A tryptophan, set on a helix between an alanine and a nearby leucine, marks the small hydrophobic patch at the center of this site. It belongs to the molybdopterin synthase sulfur carrier subunit of Nitrosomonadales, the target for a series of nanobody variants. All structures and binding outcomes described here were computed, not measured in an assay.

Target sequence: MQIKILYFGRPSENLKLSDEMVEVPSDISTLSELLAWLRLRGDNWAQELTEARVRCAINQEFSAWTAEIRDKDEVALFSPISGG

Starting nanobody: QLQLVESGGGLVQPGGSLRLSCEASGFITDFLLSGWYRQAPGKQRELVAYITRGGYTYYADSVKGRFTISRDNAKNTVYLQMNSLRPEDTAIYYCAKIYIDSGGGPYDYWGKGTPVTVSS

The two are predicted to dock like this:
């Protein structure tokens, strides 16, 4: 499954990446599972990509972490604007 | 409660082989991802290999063709077969497993590490 991932805010700044195309294993099917898969890349990915610190959208629509991703989806990962 | 128990490390000559095992104790048996990291002295910890729940595998370029990850789901165990070992493979090898529950997650579990030394 091929998807595009967009990073905004703190994830983009701290990972030094604004977007990428990725080939995702077919048994990675939800946004929560995608997050877990991205965290394998290294400690800085694991620190930045937590469900507590980022929000997600699929194809420009805010999505729950349980939402399914599909081939050619565009997934955005971003910090909340208010910070909290 | 959940423990990852690594085994199979040790001292080996260049060109030799070792098989690392990582058994998960406890009631979790359906991990999303299982894998191996290594950390050599003075270096950052690096991902070596992983296997997904569905059997997809990944290998770092430095180990492709020499290392093979596999699993035995009945034993809740993941293996790393390391062949044609080189001195630069010397490191502490850590097992990691990731679990996701519908009510939470991801939950990362780590073993304590097993040392591998490749030296003549």
């Amino acid at each position: 499954m091929q998807i595009k991932i967009l990073y905004f805010g703190r994830p983009s700044e701290n990972l030094k990446l604004s977007d990428e195309m990725v080939e995702v294993p077919s048994d990675i099917s939800t946004l929560s599972e995608l997050l877990a898969w991205l965290r394998l890349r290294g400690d800085n990915w694991a620190q930045e990509l937590t469900e507590a610190r980022v929000r997600c959208a699929i194809n420009q629509e805010f999505s729950a972490w349980t939402a399914e991703i599909r081939d050619k989806d565009e997934v955005a990962l971003f910090s909340p604007i208010s910070g909290g | 409660q959940l423990q990852l128990v690594e085994s199979g490390g040790g001292l080996v000559q260049p060109g030799g082989s070792l098989r690392l095992s990582c058994e998960a104790s406890g009631f979790i048996t359906d991990f999303l991802l299982s894998g191996w990291y290594r950390q050599a002295p003075g270096k950052q910890r690096e991902l070596v290999a992983y296997i997904t729940r569905g059997g997809y595998t990944y290998y770092a370029d430095s180990v492709k063709g020499r290392f093979t990850i596999s699993r035995d789901n009945a034993k809740n165990t993941v293996y790393l077969q390391m062949n044609s070992l080189r001195p630069e493979d010397t490191a502490i090898y850590y097992c990691a497993k990731i679990y996701i529950d519908s009510g939470g997650g991801p939950y990362d579990y780590w073993g304590k590490g097993t040392p591998v030394t490749v030296s003549s």

Residues are numbered sequentially along each chain, not by an antibody scheme. In the starting model, the binder's L33 (CDR1) and I98 (CDR3) lay against target A36 and L40, while its Y50 (CDR2) met the target tryptophan, W37. Charged groups bordered this patch. CDR2 hydrogen-bonded to D27 in a target loop, and binder D108 and R45 formed salt bridges with target R39 and D43, respectively. Each design was compared with the parent sequence, meaning the best one so far, and all mutations were in the binder.

T52→K/G54→N/G105→R/P106→Q left the nanobody a weaker predicted binder. In the parent, T52 and the backbone of G54 hydrogen-bonded to target D27, P106 rested on target A36, and G105 grazed target S32 and E51. The mutant could not be placed reliably. Larger side chains may have crowded CDR2 or CDR3, but no single mutation could be blamed.

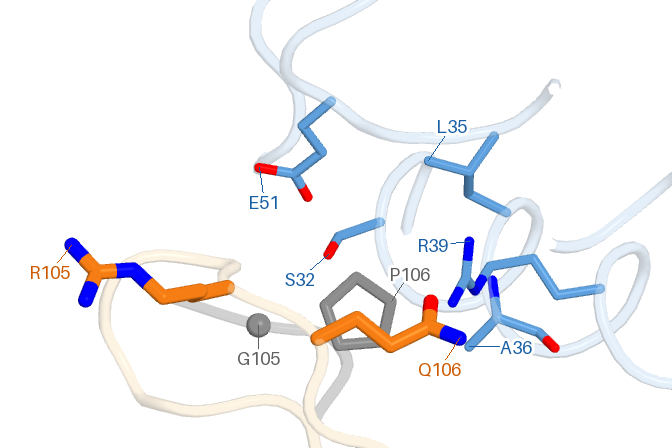
P106→Q and G105→R overlaid on the parent pose near target S32, A36, R39 and E51, with old side chains gray, new ones orange and target residues blue. Here and below, any dashes link polar atoms that lie close in one sampled model; the text follows the consensus of the predictions, so the two can differ.

With D108→Y, predicted binding went down. The CDR3 aspartate had paired with target R39, and the tyrosine mutant had no dependable pose. A bulky ring may have fitted poorly where a short side chain had met the helix.

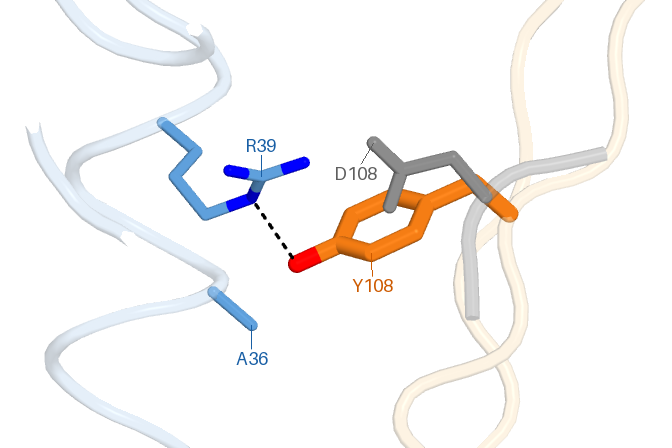
D108→Y beside target A36 and R39.

In mutant T52→S, modelled binding was about preserved. Serine kept the hydrogen bond to target D27 but gave up threonine's packing on target P25, suggesting that the methyl group contributed little. With no clear gain, the parent sequence retained T52.

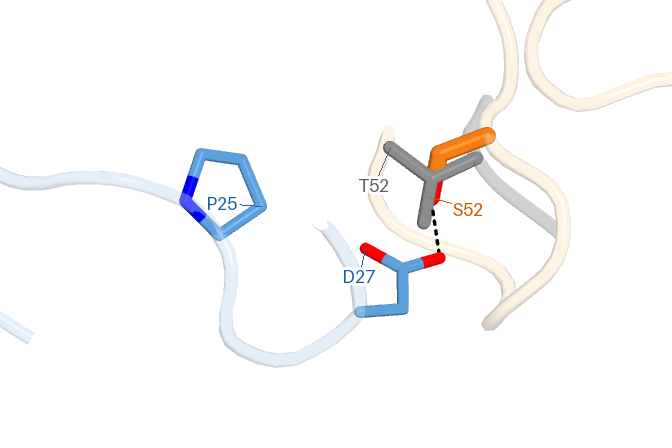
T52→S beside target P25 and D27.

L33→H/Y50→F/I98→P/G105→V made for a weaker binder in the prediction. L33 and I98 had covered target A36 and L40, Y50 had hydrogen-bonded to target W37, and G105 had lain at the rim. No reliable complex emerged. Added polarity, a missing hydroxyl and altered CDR3 geometry were all plausible causes that this design could not separate.

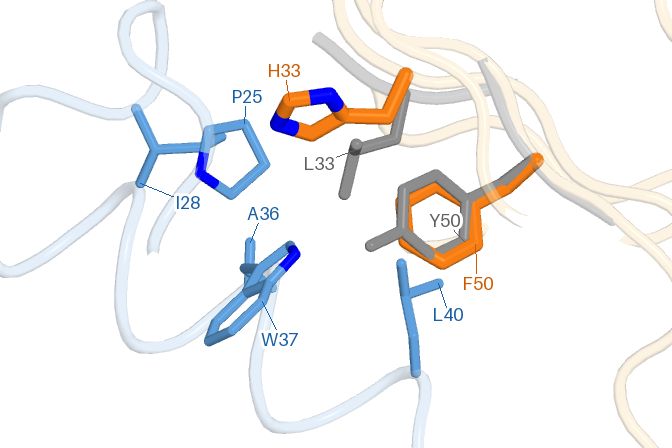
L33→H and Y50→F overlaid on the parent pose, with target P25, A36, W37 and L40.

When G105→A was made alone, computed binding fell. Glycine had only brushed target S32 and E51, and the mutant's placement was uncertain, so the contacts did not explain the loss. In this parent, CDR3 may have depended on glycine's backbone freedom.

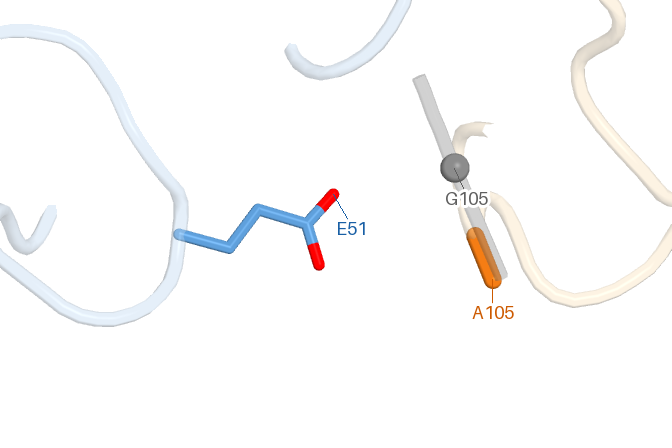
G105→A near target E51.

Mutant L33→W showed diminished binding in the model. Leucine had fitted against target A36 and L40, whereas tryptophan yielded no trustworthy arrangement. Both are hydrophobic, so the size and shape of the indole were the likelier difficulty.

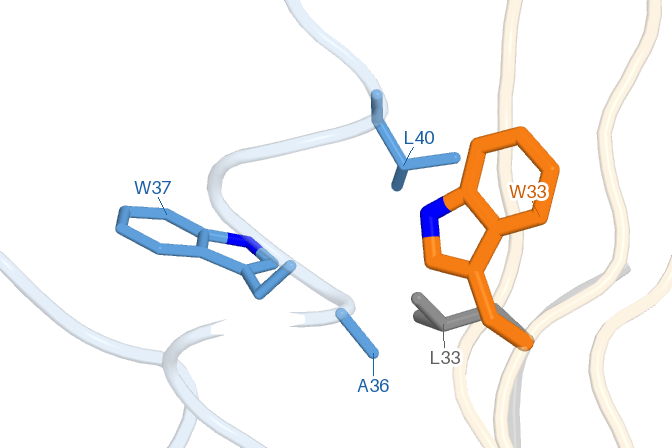
L33→W overlaid on the parent pose, facing target A36, W37 and L40.

L33→M/I100→Y left a nanobody expected to bind more weakly. Both mutations replaced branched aliphatic residues, one lying on target A36 and L40 and the other on target E33. The new contacts could not be established. Methionine is usually a mild substitute for leucine, but its effect here was inseparable from that of the tyrosine.

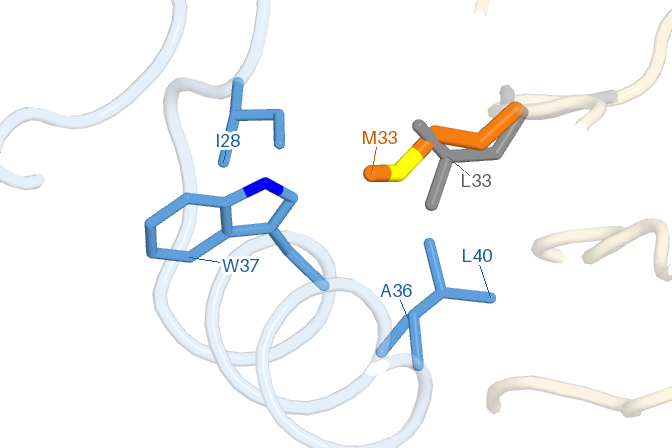
L33→M among target I28, A36, W37 and L40.

Predicted binding dropped with D108→Q. Glutamine removed the charge that had paired with target R39 and lengthened the side chain by a methylene group. Without a credible pose for the mutant, either change could have been responsible.

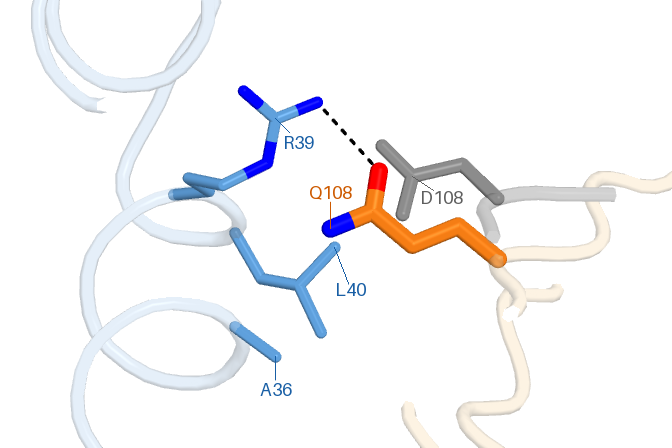
D108→Q near target A36, R39 and L40.

In mutant I100→V/D108→N, predicted binding was enhanced, and this design became the parent sequence. Valine packed on target E33 as isoleucine had. Asparagine exchanged the salt bridge for a hydrogen bond to target R39, bonded to the backbone of target A36, and packed against A36 and L40. Unlike a carboxylate, an amide can donate a hydrogen bond to a backbone carbonyl, and the glutamine result suggested that reach also mattered. The valine might nevertheless have shared the credit.

The rest of the interface shifted too. Binder L32, L33 and Y56 gained contacts with target D27, P25 and S26, respectively. Binder L33 left target L40, and the hydrogen bonds from binder Y37 and Y50 to the target helix were lost.

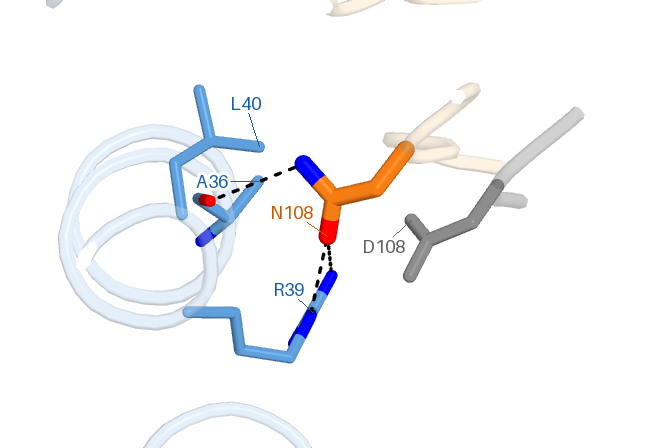
D108→N beside target A36, R39 and L40.

Y50→N/A96→M left the nanobody a far weaker predicted binder. In the new parent, Y50 lay on target P25 and A96, at the base of CDR3, touched target L40. The mutant had no well-defined pose. Removing a ring may have cost packing, while methionine may have overfilled the space at alanine.

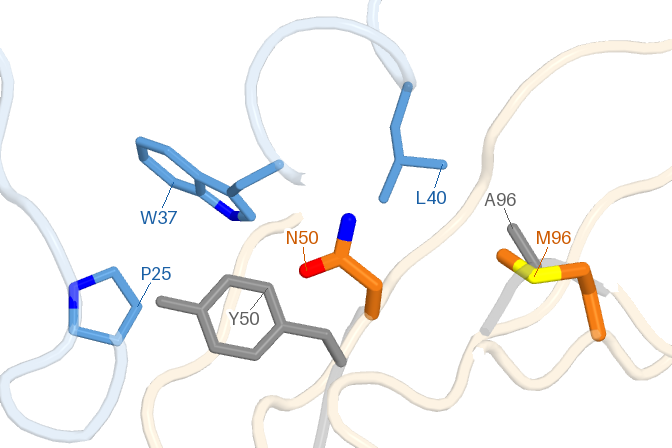
Y50→N and A96→M with target P25, W37 and L40.

With V100→K, modelled binding went up. Lysine preserved the packing against target E33 and added a salt bridge to it. Its methylene chain could stand in for valine while its amino group reached the carboxylate, which probably explained the gain. K100 entered the parent sequence.

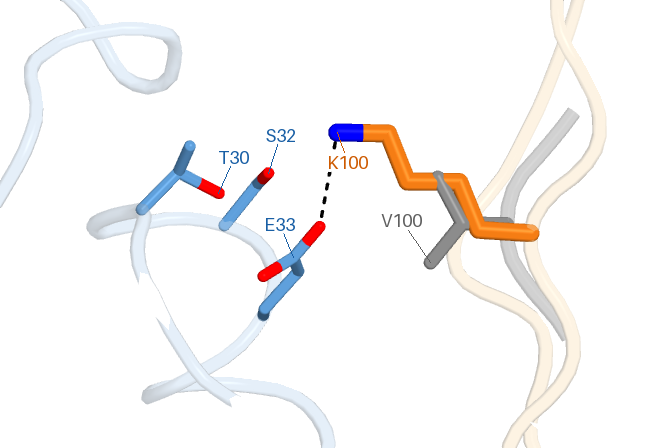
V100→K beside target T30, S32 and E33.

In mutant I98→T, computed binding was greatly diminished. Isoleucine had spanned target A36, W37 and L40, but threonine scarcely reached L40. Binder A96 also lost its contact with target L40, and binder N108 its hydrogen bond to target R39, although binder L33 picked up target W37. This single mutation suggested that the center of the patch needed more nonpolar surface than threonine could supply.

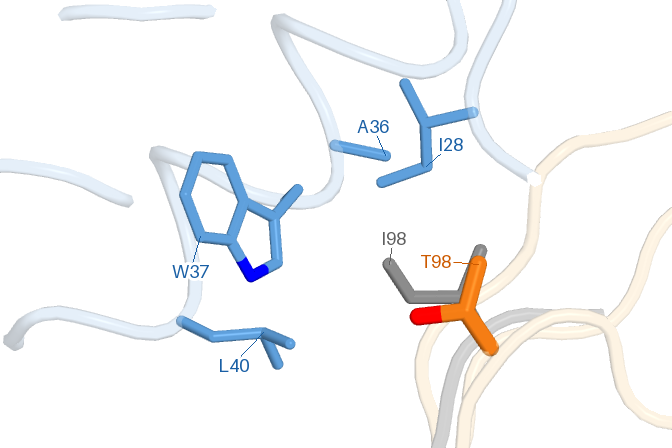
I98→T facing target I28, A36, W37 and L40.

G54→Y/K100→V/G105→T/P106→S produced a stronger predicted binder, and all four mutations were carried forward. Y54 kept glycine's backbone hydrogen bond to target D27 and added packing there, as did the neighboring binder Y56. Where P106 had rested on target S32, E33 and A36, serine hydrogen-bonded to target S32 and R39 through its backbone and to S32 through its hydroxyl. T105 only skimmed target S32, where glycine had made no steady contact.

V100 still lay on target E33, but the salt bridge was gone. Since lysine had been preferred in isolation, the other three mutations together presumably outweighed its loss. Glycine was evidently dispensable at position 105 in this altered loop.

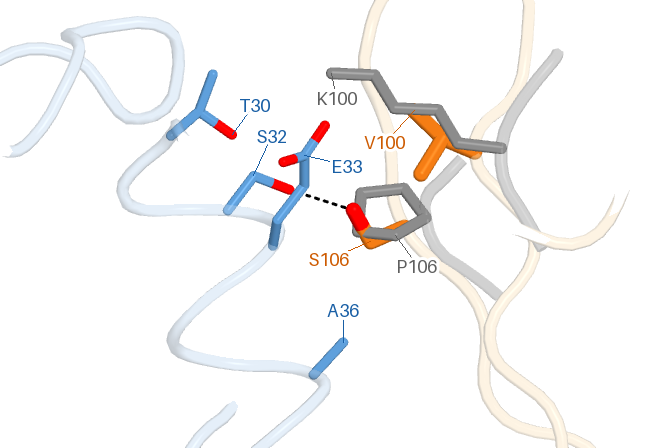
P106→S and K100→V with target T30, S32, E33 and A36.

Predicted binding fell steeply with Y50→A/T52→V/V100→N/N108→T. The parent used Y50 and V100 to pack on target P25 and E33, T52 to hydrogen-bond to target D27, and N108 to bond to target A36 and R39. The mutant could not be positioned with confidence. It had given up both packing surface and hydrogen-bonding groups, and their costs could not be apportioned.

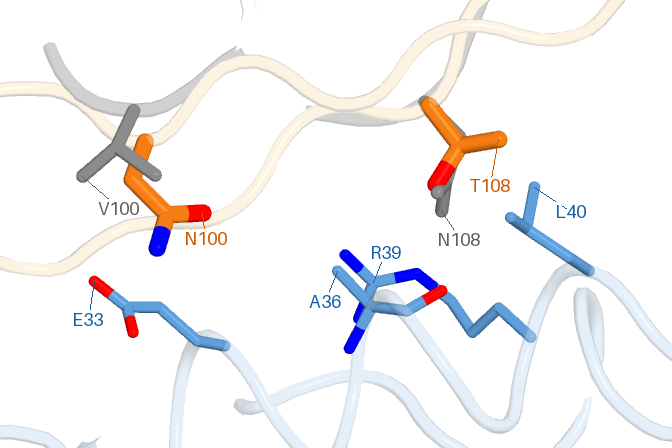
N108→T and V100→N overlaid on the parent pose, with target E33, A36, R39 and L40.

Mutant L33→E/Y50→V/A96→L/I98→F had sharply diminished binding in the model. L33 and Y50 had shared target P25, A96 had just reached target L40, and I98 had covered the hydrophobic patch. No convincing pose remained. A carboxylate near acidic target D27, lost packing on the proline, or excess bulk over the helix could each have contributed.

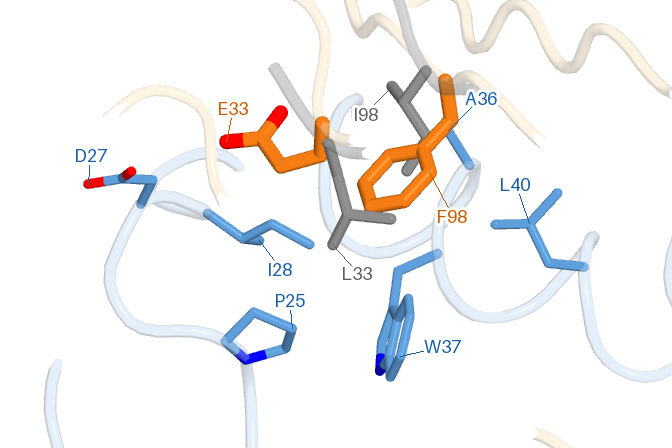
I98→F and L33→E overlaid on the parent pose, with target P25, D27, A36, W37 and L40.

Y56→F/N108→Y left a much weaker binder by prediction. F56 retained packing on target S26 and D27 and added P25. Y108 still touched target A36 and hydrogen-bonded to target R39, but it lacked asparagine's bond to the A36 backbone and its packing on L40.

Elsewhere, binder L33 and Y50 traded target P25 for contacts with the helix, binder L32 gained target I28, and binder Y37 lost target L40. This partial return to the starting arrangement, together with the earlier result for D108→Y, cast suspicion on position 108 without isolating it.

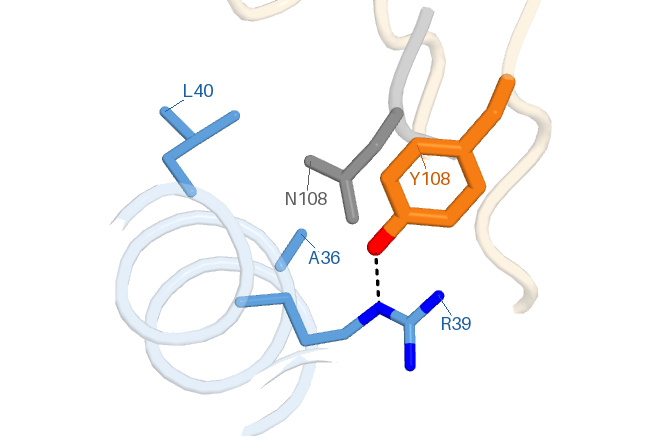
N108→Y beside target A36, R39 and L40.

With Y56→N/V100→Y, computed binding went down markedly. N56 replaced ring packing on target S26 and D27 with hydrogen bonds, Y100 stayed against target E33, and binder S106 gained a bond to the backbone of target S32. The contacts alone did not account for so large a loss. Exposed hydrogen bonds compete with water and may have repaid the lost packing poorly, although Y100 had also appeared in an earlier unfavorable design.

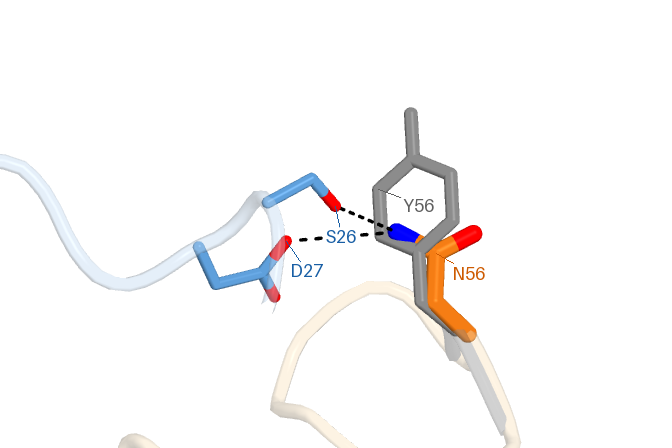
Y56→N beside target S26 and D27.

In mutant G104→P/T105→F, predicted binding was diminished. Proline kept glycine's backbone hydrogen bond to target S32, and phenylalanine packed on target E51, whereas threonine had only grazed S32. These contacts offered no clear explanation, though strain in CDR3 was a possibility.

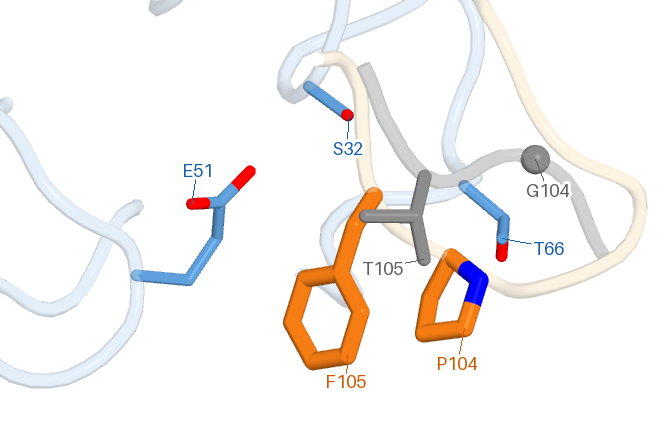
G104→P and T105→F with target S32, E51 and T66.

The best design of the series differed from the start by G54→Y/I100→V/G105→T/P106→S/D108→N. It was predicted to bind far better than the starting nanobody, and its interface was modelled with confidence.

Its sequence: QLQLVESGGGLVQPGGSLRLSCEASGFITDFLLSGWYRQAPGKQRELVAYITRYGYTYYADSVKGRFTISRDNAKNTVYLQMNSLRPEDTAIYYCAKIYVDSGGTSYNYWGKGTPVTVSS

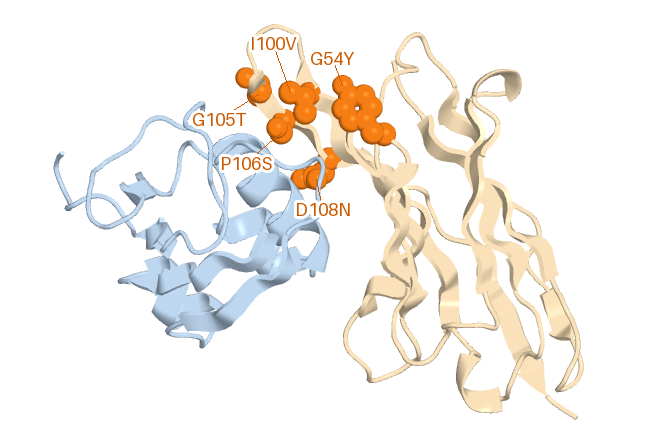
The final complex, with the target pale blue, the binder pale orange and the side chains that differ from the start as orange spheres.

The predictions favored a binder that covered target A36, W37 and L40 with well-fitted hydrophobic side chains. Binder I98 had the clearest support, with framework Y37 and W110 also lying against target L40. Beside this core, the preferred residue at binder position 108 was asparagine, a short amide able to engage both target R39 and the helix backbone. Binder S106 supplied hydrogen bonds to target S32 and R39, although its benefit was seen only in combination. At binder position 100, valine served against target E33 and lysine did better in a direct comparison, but lysine was not tried in the final sequence.

Along the target loop from P25 to D27, the favored arrangement combined a small hydroxyl-bearing residue at binder position 52 with packing from binder L32, L33, Y50, Y54 and Y56. Binder R45 kept its salt bridge to target D43. The predictions argued against a small polar residue at binder position 98, tryptophan at 33, and glutamine or tyrosine at 108. Less directly, they disfavored removing the rings at 50 and 56 or adding one at 100. Changes around 104 and 105 called for caution, since even a residue that hardly met the target could alter predicted binding.